# Designing a minibinder against an archaeal 3-isopropylmalate dehydratase

The target is the small subunit of an archaeal 3-isopropylmalate dehydratase: MRIWKFGQNVDTDQIIPAEYLTTGNAKKLAAHAFAKVRPEFSKEVKEGDVIVAGENFGCGSSREHAPRALLGAGISCVIARSFARIFFRNSINIGLHLIEADVFDKIEEGDEIEINFDAGVIKNFTKNEEYKFKPLPEFMQKLLDSGGLIPYLVFAQ

The starting binder has 64 residues: SDEEEDELFEELVVSELQEMKRDNASDEYVDKVIVKLKQFADHRSEALKKKFLRRVEEFRRERQ

Backbone model:
């Protein structure tokens, strides 16, 4: 698991440049994720990697392309101090795990971490530290596990 | 809480309807989705049901 650390106010154009919003295909979007600000991301990201960011992750556009690009890249979770509401909602609706935690100044790239979603705990083995977060409410977790509201209503009942 | 779940449901309904409008989803797909959303809203509360039906009426009017 590699940690990709970004800053504050990472907007949807940084996550996926607007010129690539001509497709809904997660893998095609993932090929251009962070192309303007961290071009090595799409080439080096692996299934199970995580993002750590500060405030307002996902601000900007209301479209699902940004969280879809991250999901298509194999990002298992985004950990941020806060998320833009629309990005949060869209991420739940496509099955991208989100953690709201104030760990931007505590977790570095190269740290070894373990996430327990049920217990709401992040363990940092590199620093011998533990950080708590509020787990998603059960309904949100069910939506996320189903891949969104429509799949949940059709298949997971 | 139930209120938080209902707020999320309302937000997702608006998002799904807007997405179907932007993508010019077929009438068949739209009708299937609305049936499933209605079934969920009907089992939650009268207030949620009323809000949902009003949203659907607005959506259908906008597609005309």
């Amino acid at each position: 698991m590699r940690i990709w650390k970004f800053g504050q106010n990472v907007d949807t154009d940084q996550i996926i440049p607007a010129e690539y919003l001509t497709t809904g295909n997660a893998k095609k979007l993932a090929a251009h994720a962070f192309a303007k600000v961290r071009p090595e991301f799409s080439k080096e990201v692996k299934e199970g990697d995580v993002i750590v960011a500060g405030e307002n992750f996902g601000c900007g556009s209301s479209r699902e392309h940004a969280p879809r690009a991250l999901l298509g890249a194999g990002i298992s979770c985004v950990i941020a101090r806060s998320f833009a509401r629309i990005f949060f909602r869209n991420s739940i609706n496509i099955g991208l795990h989100l953690i709201e935690a104030d760990v931007f100044d505590k977790i570095e790239e190269g740290d070894e971490i373990e996430i327990n979603f049920d217990a709401g705990v992040i363990k940092n083995f590199t620093k011998n530290e533990e950080y708590k977060f509020k787990p998603l409410p059960e309904f949100m977790q069910k939506l996320l596990d189903s891949g969104g509201l429509i799949p949940y209503l059709v298949f997971a009942q | 809480s139930d209120e938080e779940e209902d707020e999320l449901f309302e937000e997702l309904v608006v998002s799904e309807l807007q997405e179907m409008k932007r993508d010019n989803a077929s009438d068949e797909y739209v009708d299937k989705v609305i049936v499933k959303l209605k079934q969920f809203a009907d089992h939650r509360s009268e207030a949620l049901k009323k809000k949902f039906l009003r949203r659907v009426e607005e959506f259908r009017r906008e597609r005309q």

The site on the target combines a largely nonpolar patch (Phe139, Met140, Leu149, Ile150, Tyr152 and Leu153) with a polar stretch (Arg63, Glu64, Arg85, Arg89 and Asn93). The binder presents the first two of its three helices to this surface.

All structures and binding effects described here come from computation, not measurement. Each variant is made from the parent sequence, meaning the best design up to that point, and is compared with it.

## Along the binder's first helix

What do Leu8→Glu and Ser15→Val do to affinity for the target?

Result: They reduce predicted affinity sharply. Binder Leu8 lies against target Phe139, Met140 and Leu143, while Ser15 only grazes target Arg89 and Asn90. The variant has no reliably modelled pose, so its contacts cannot be read. Putting a charge on a nonpolar patch is a plausible cause, although Val15 may contribute.

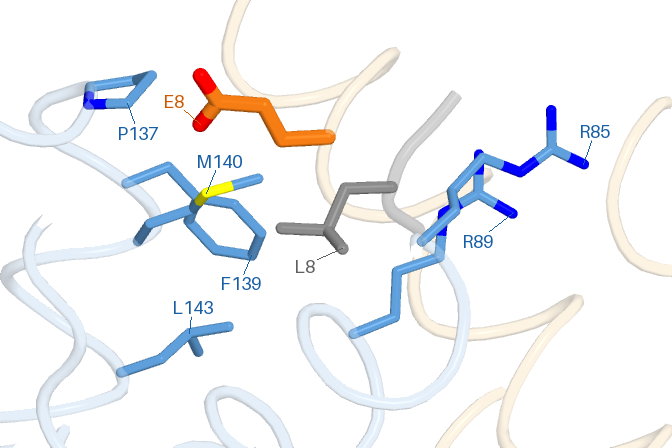
Leu8→Glu near target Phe139, Met140 and Leu143, with the old side chain gray, the new one orange and target residues blue. Each close-up shows one of several predicted models, with close polar atoms joined by dashes; the text counts only contacts that most of the models share.

Would you expect Arg22→Ala, Glu28→Ala and Phe52→Leu to destabilise the complex?

Result: No, the complex is predicted to be stabilised. Binder Arg22 places a positive charge near target Arg63, whereas Ala22 rests against that residue without repelling it. Binder positions 28 and 52 make no lasting target contact before or after. Elsewhere, binder Phe9 gains contact with target Phe139 and Leu153, and the hydrogen bond to target Asn93 passes from binder Glu16 to the Leu12 backbone. Charge relief is a likely explanation, but the three substitutions share the credit. This variant becomes the parent sequence.

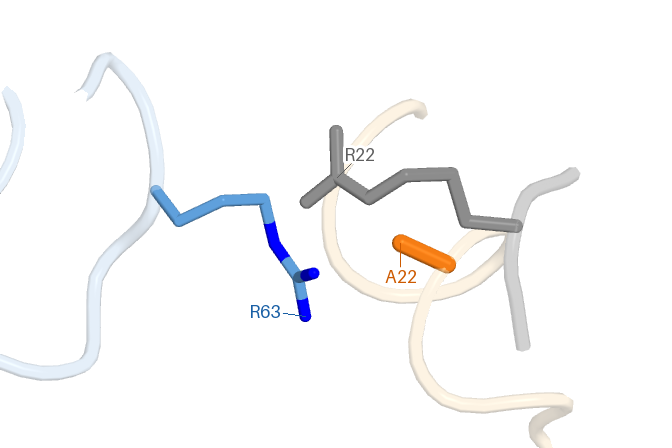
Arg22→Ala beside target Arg63.

Is binding impaired by Glu5→Pro and Asp23→Glu?

Result: No, it is predicted to be preserved. Binder Pro5 touches target Phe139, as Glu5 does. Binder Asp23 forms salt bridges with target Arg63 and Arg68, and Glu23 keeps the one to Arg68. Retaining an acid beside these arginines may be sufficient. With no gain, the parent sequence stays.

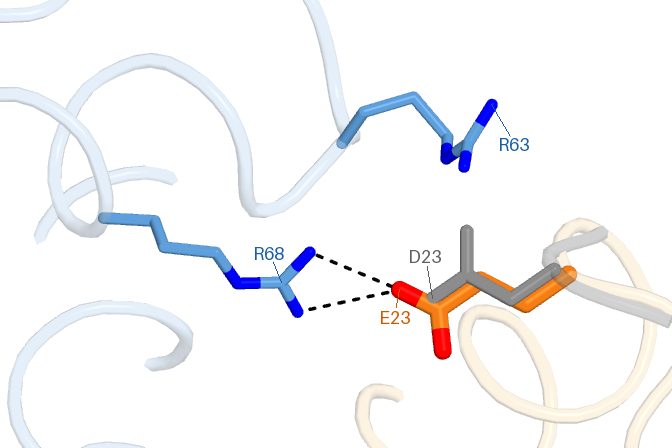
Asp23→Glu with target Arg63 and Arg68.

If the parent sequence acquires Glu5→Asp and Glu19→Ala, which way does binding move?

Result: Downward, in the prediction. Binder Asp5 keeps the contact with target Phe139. Binder Glu19, despite sitting near the like charge of target Glu64, lies against Arg63 and Glu64, bridges to Arg63 and Arg68, and hydrogen-bonds to the Glu64 backbone. Ala19 hardly reaches Glu64, and binder positions 22 and 23 also lose their links to target Arg63. Alanine may be too small to replace what is lost. The variant is dropped.

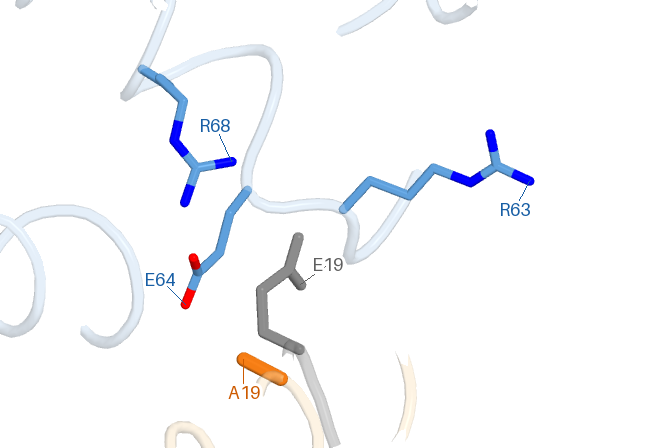
Glu19→Ala with target Arg63, Glu64 and Arg68.

## The nonpolar patch and its borders

Up, down or flat: where does binding go after Leu12→Ile, Val33→Ile and Phe40→Leu?

Result: Flat, as modelled. Binder Leu12 contacts target Arg89, Ile92 and Asn93, with a backbone hydrogen bond to Asn93; Ile12 contacts Arg89 and Leu149 instead. Binder Ile33 stays on target Ile150, and Leu40 keeps target Tyr152 and Leu153 while adding Phe139. These nonpolar swaps appear to redistribute contacts without net benefit, and they are not kept.

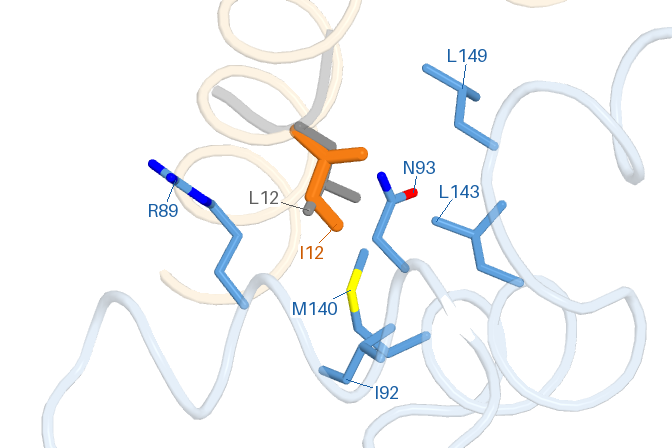
Leu12→Ile among target Arg89, Ile92, Asn93 and Leu149.

Will the target be bound less tightly after Val13→Leu and Glu16→His?

Result: Yes, far less tightly, according to the prediction. Binder position 13 only brushes target Leu149 with either side chain. Binder His16 touches target Leu149 and Ile150, as Glu16 does, and removes a like charge near target Glu64. Binder Ala22 loses target Arg63, but the contacts do not account for so large a fall. The parent sequence is unchanged.

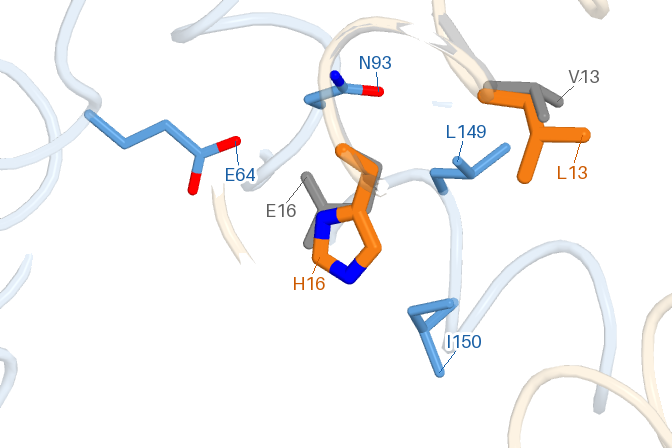
Glu16→His and Val13→Leu near target Glu64, Asn93, Leu149 and Ile150.

How does affinity respond to Phe9→Glu and Asp23→Val?

Result: Predicted affinity falls steeply. Binder Phe9 spans target Phe139, Leu149 and Leu153, but Glu9 reaches only Phe139. Binder Val23 gives up the salt bridges to target Arg63 and Arg68, and Glu19 loses Arg63 too. Either a charge in the nonpolar patch or the missing acid could be responsible. Neither substitution goes forward.

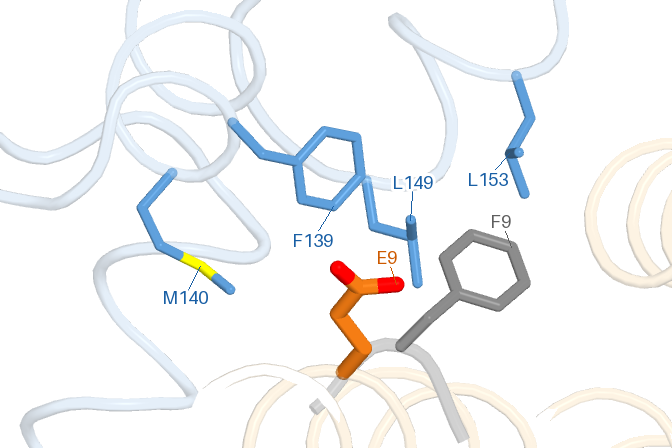
Phe9→Glu with target Phe139, Met140, Leu149 and Leu153.

Would you expect Glu16→Thr to destabilise the complex?

Result: Yes, the modelled complex is destabilised. Binder Thr16 removes the like charge near target Glu64, hydrogen-bonds to Asn93 and keeps Ile150. However, it no longer reaches target Leu149, and the binder Leu12 backbone loses its bond to Asn93. Removing the acid is thus not enough, perhaps because side-chain length also matters here. Glu16 remains in the parent sequence.

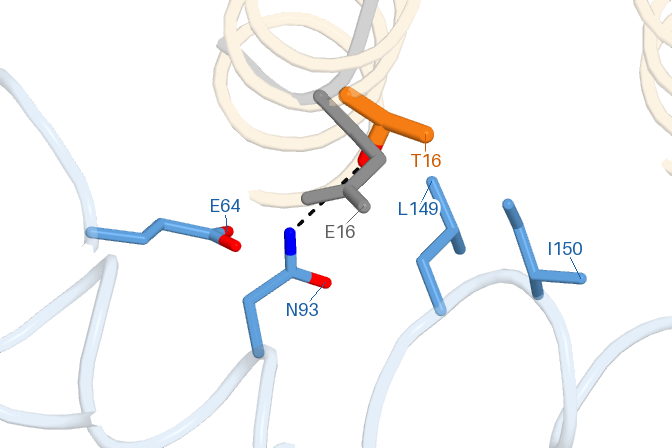
Glu16→Thr with target Glu64, Asn93, Leu149 and Ile150.

Is binding impaired by Glu5→Leu and Asp23→Ala?

Result: Yes, it is predicted to be severely impaired. Binder Leu5 keeps target Phe139 and adds Pro137, while Ala23 loses both salt bridges to the target arginines. The binder Leu12 backbone bond to target Asn93 also disappears. Both variants lacking an acid at position 23 fare badly, which suggests that the charge matters, though each carries a second substitution. This one is discarded too.

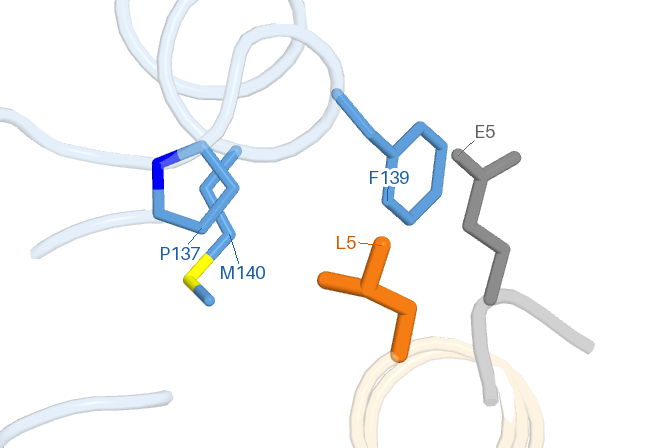
Glu5→Leu beside target Pro137, Phe139 and Met140.

## The middle of helix 1 and the face of helix 2

Suppose the parent sequence acquires Glu16→Lys: in which direction does binding move?

Result: Upward, in the model. Where binder Glu16 sets a like charge near target Glu64, Lys16 forms a salt bridge with it. The lysine also keeps target Leu149 and Ile150 and adds Asn93. Its long hydrocarbon stem and positive tip seem to suit this boundary between nonpolar and acidic surface, outweighing lost contacts at binder Ser15 and Glu19. The gain belongs to this single substitution, which joins the parent sequence.

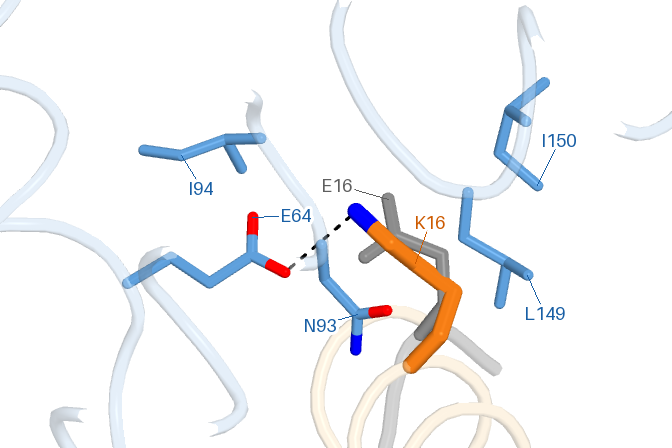
Glu16→Lys among target Glu64, Asn93, Leu149 and Ile150.

Does binding go up, go down or stay flat after Lys36→Tyr and Gln39→Tyr?

Result: It is predicted to stay flat. Both original binder residues only skim the target. Tyr36 settles against target Leu153 and Val154, and Tyr39 against target Gln157. Extra aromatic contact at this edge seems to add little, so the parent sequence stands.

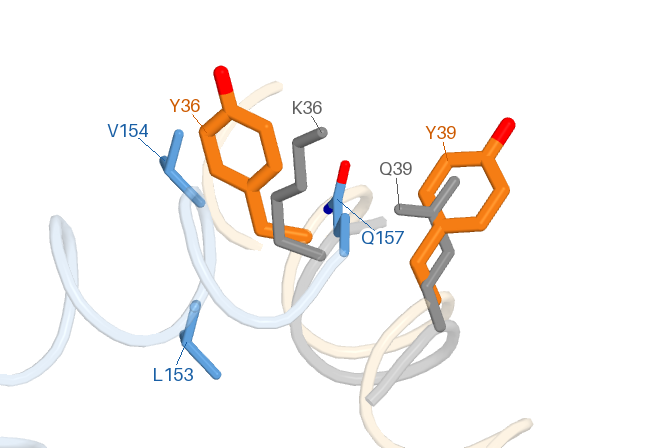
Lys36→Tyr and Gln39→Tyr with target Leu153, Val154 and Gln157.

Will the target be held less tightly after Glu5→Asp alone?

Result: No, about equally tightly in the prediction. Either acid at binder position 5 touches target Phe139. This points to Glu19→Ala as the likelier cause of the earlier decline when the two were paired, although the parent sequence has since changed. Glu5 is retained.

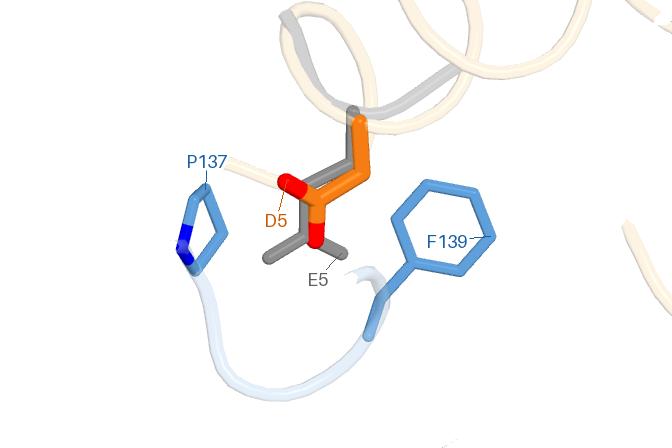
Glu5→Asp near target Pro137 and Phe139.

What happens to affinity with Ser15→Tyr, Lys16→Asn and Phe40→Leu?

Result: Predicted affinity drops greatly. Binder Tyr15 trades serine's hydrogen bond to target Arg89 for one to Glu64 and lies against both residues. Binder Asn16 bonds to target Asn93 and keeps Ile150, but loses Leu149 and the Glu64 salt bridge. Binder Leu40 exchanges target Leu153 for Phe139. Leu40 appeared earlier in a neutral variant, so suspicion falls on losing the lysine, and possibly on the bulk of Tyr15. The variant is set aside.

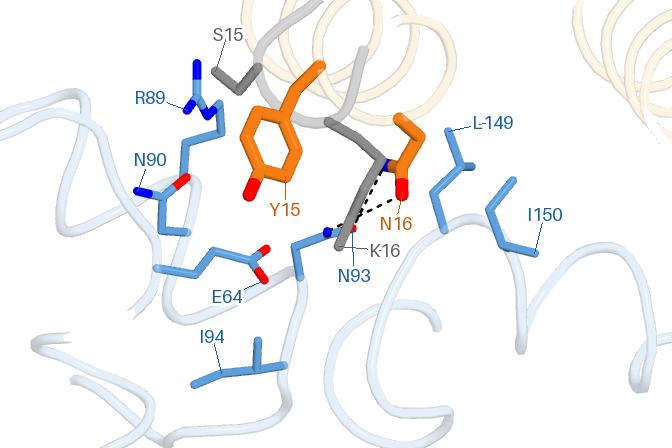
Lys16→Asn and Ser15→Tyr near target Glu64, Arg89, Asn93, Leu149 and Ile150.

## The Arg63 loop and the flanks of the interface

Would you expect Glu11→Gly and Ala22→Tyr to destabilise the complex?

Result: No, computed stability stays about the same. Binder Gly11 loses the salt bridge to target Arg85 and merely grazes Arg89. Binder Tyr22 keeps the contact with target Arg63 and adds a hydrogen bond to Ser62. The effects may cancel, or both may be small. Neither substitution is adopted.

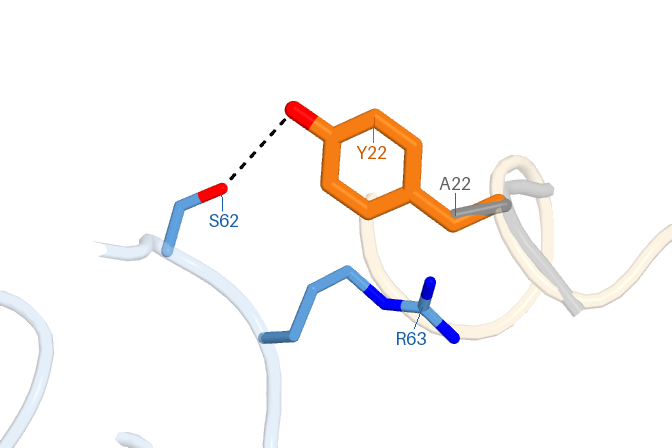
Ala22→Tyr with target Ser62 and Arg63.

Is binding impaired by Glu19→Val and Lys32→Phe?

Result: Not at all; it is predicted to be enhanced. Binder Val19 gives up the salt bridge to target Arg63 and the bond to the Glu64 backbone, but still lies against Glu64, now without a like charge. Unlike alanine, valine may be large enough to maintain that contact while relieving the repulsion. Binder Phe32 lightly touches target Ile150 and Val154, where Lys32 makes no persistent contact. Either substitution could supply the gain, and both enter the parent sequence.

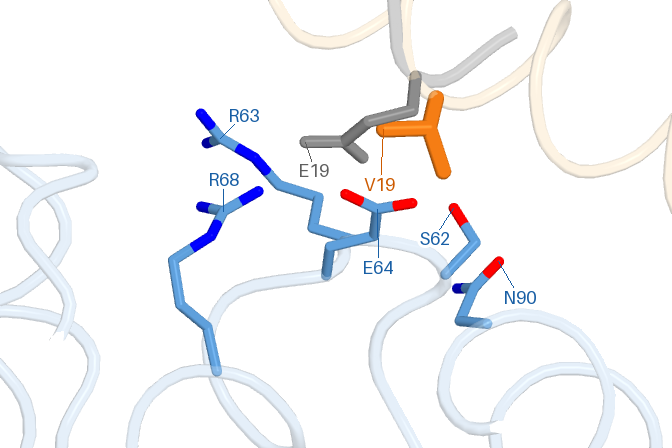
Glu19→Val near target Arg63, Glu64 and Arg68.

Were the parent sequence to acquire Leu8→Ile and His43→Leu, where would binding move?

Result: Downward, as computed. Binder Ile8 touches target Phe139 and Met140 just as Leu8 does, and position 43 stays clear of the target. Binder Phe9 shifts from target Tyr152 to Leu153. These contacts offer no clear explanation, though isoleucine's branching near the backbone suits a helix less well than leucine's shape. The variant is not kept.

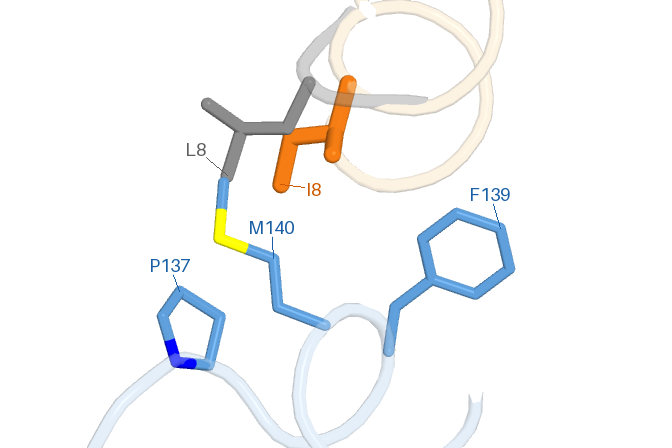
Leu8→Ile with target Pro137, Phe139 and Met140.

Up, down or flat: what follows Val33→Trp and His43→Ser?

Result: Predicted binding goes down. Binder Val33 touches target Ile150, and Trp33 extends to Leu149 and Leu153 as well. Position 43 again has no lasting target contact. The added contacts do not explain the decline. Tryptophan may crowd a spot that accommodates isoleucine, or His43, replaced in both this variant and the previous one, may support the binder's fold. The parent sequence stays.

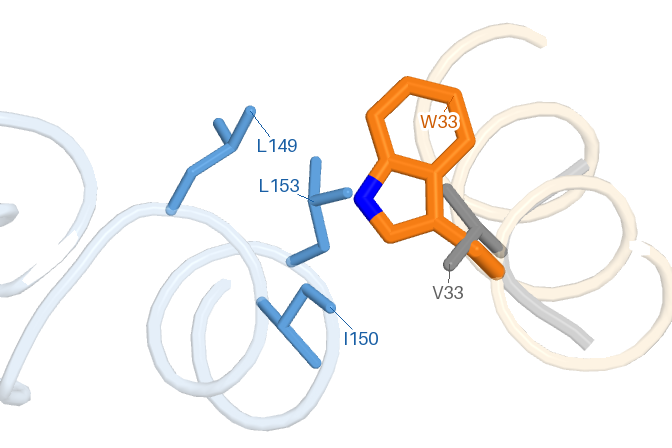
Val33→Trp against target Leu149, Ile150 and Leu153.

## The whole interface

The best design carries Glu16→Lys, Glu19→Val, Arg22→Ala, Glu28→Ala, Lys32→Phe and Phe52→Leu. It has a confidently modelled interface and is predicted to bind far better than the starting binder.

Its sequence is: SDEEEDELFEELVVSKLQVMKADNASDAYVDFVIVKLKQFADHRSEALKKKLLRRVEEFRRERQ

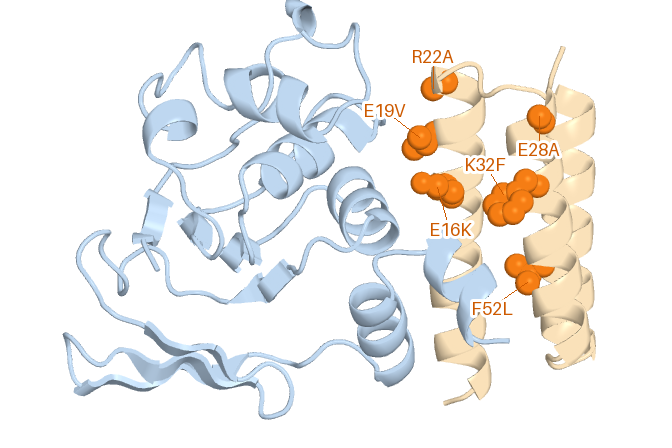
The final complex, with the target pale blue, the binder pale orange and side chains that differ from the start shown as orange spheres.

The predictions favor a nonpolar face on the binder: Leu8 and Phe9 over target Phe139, Met140, Leu149 and Tyr152, Leu12 against target Arg89, Ile92 and Asn93, and Val33, Leu37 and Phe40 along target Ile150, Tyr152 and Leu153.

Beside that face, they favor matched charges. The clearest case is a long, positive side chain at binder position 16, pairing with target Glu64 while covering Leu149 and Ile150. Evidence from combined substitutions also supports an acid at binder position 23 near target Arg63, an uncharged residue at 22, and valine at 19 accompanied by phenylalanine at 32.

The predictions argue against short polar side chains at binder position 16. With less certainty, they discourage acids at 8 and 9, alanine at 19, tryptophan at 33 and replacing His43. Additional contacts alone, such as those from tyrosines at 36 and 39, bring no predicted advantage.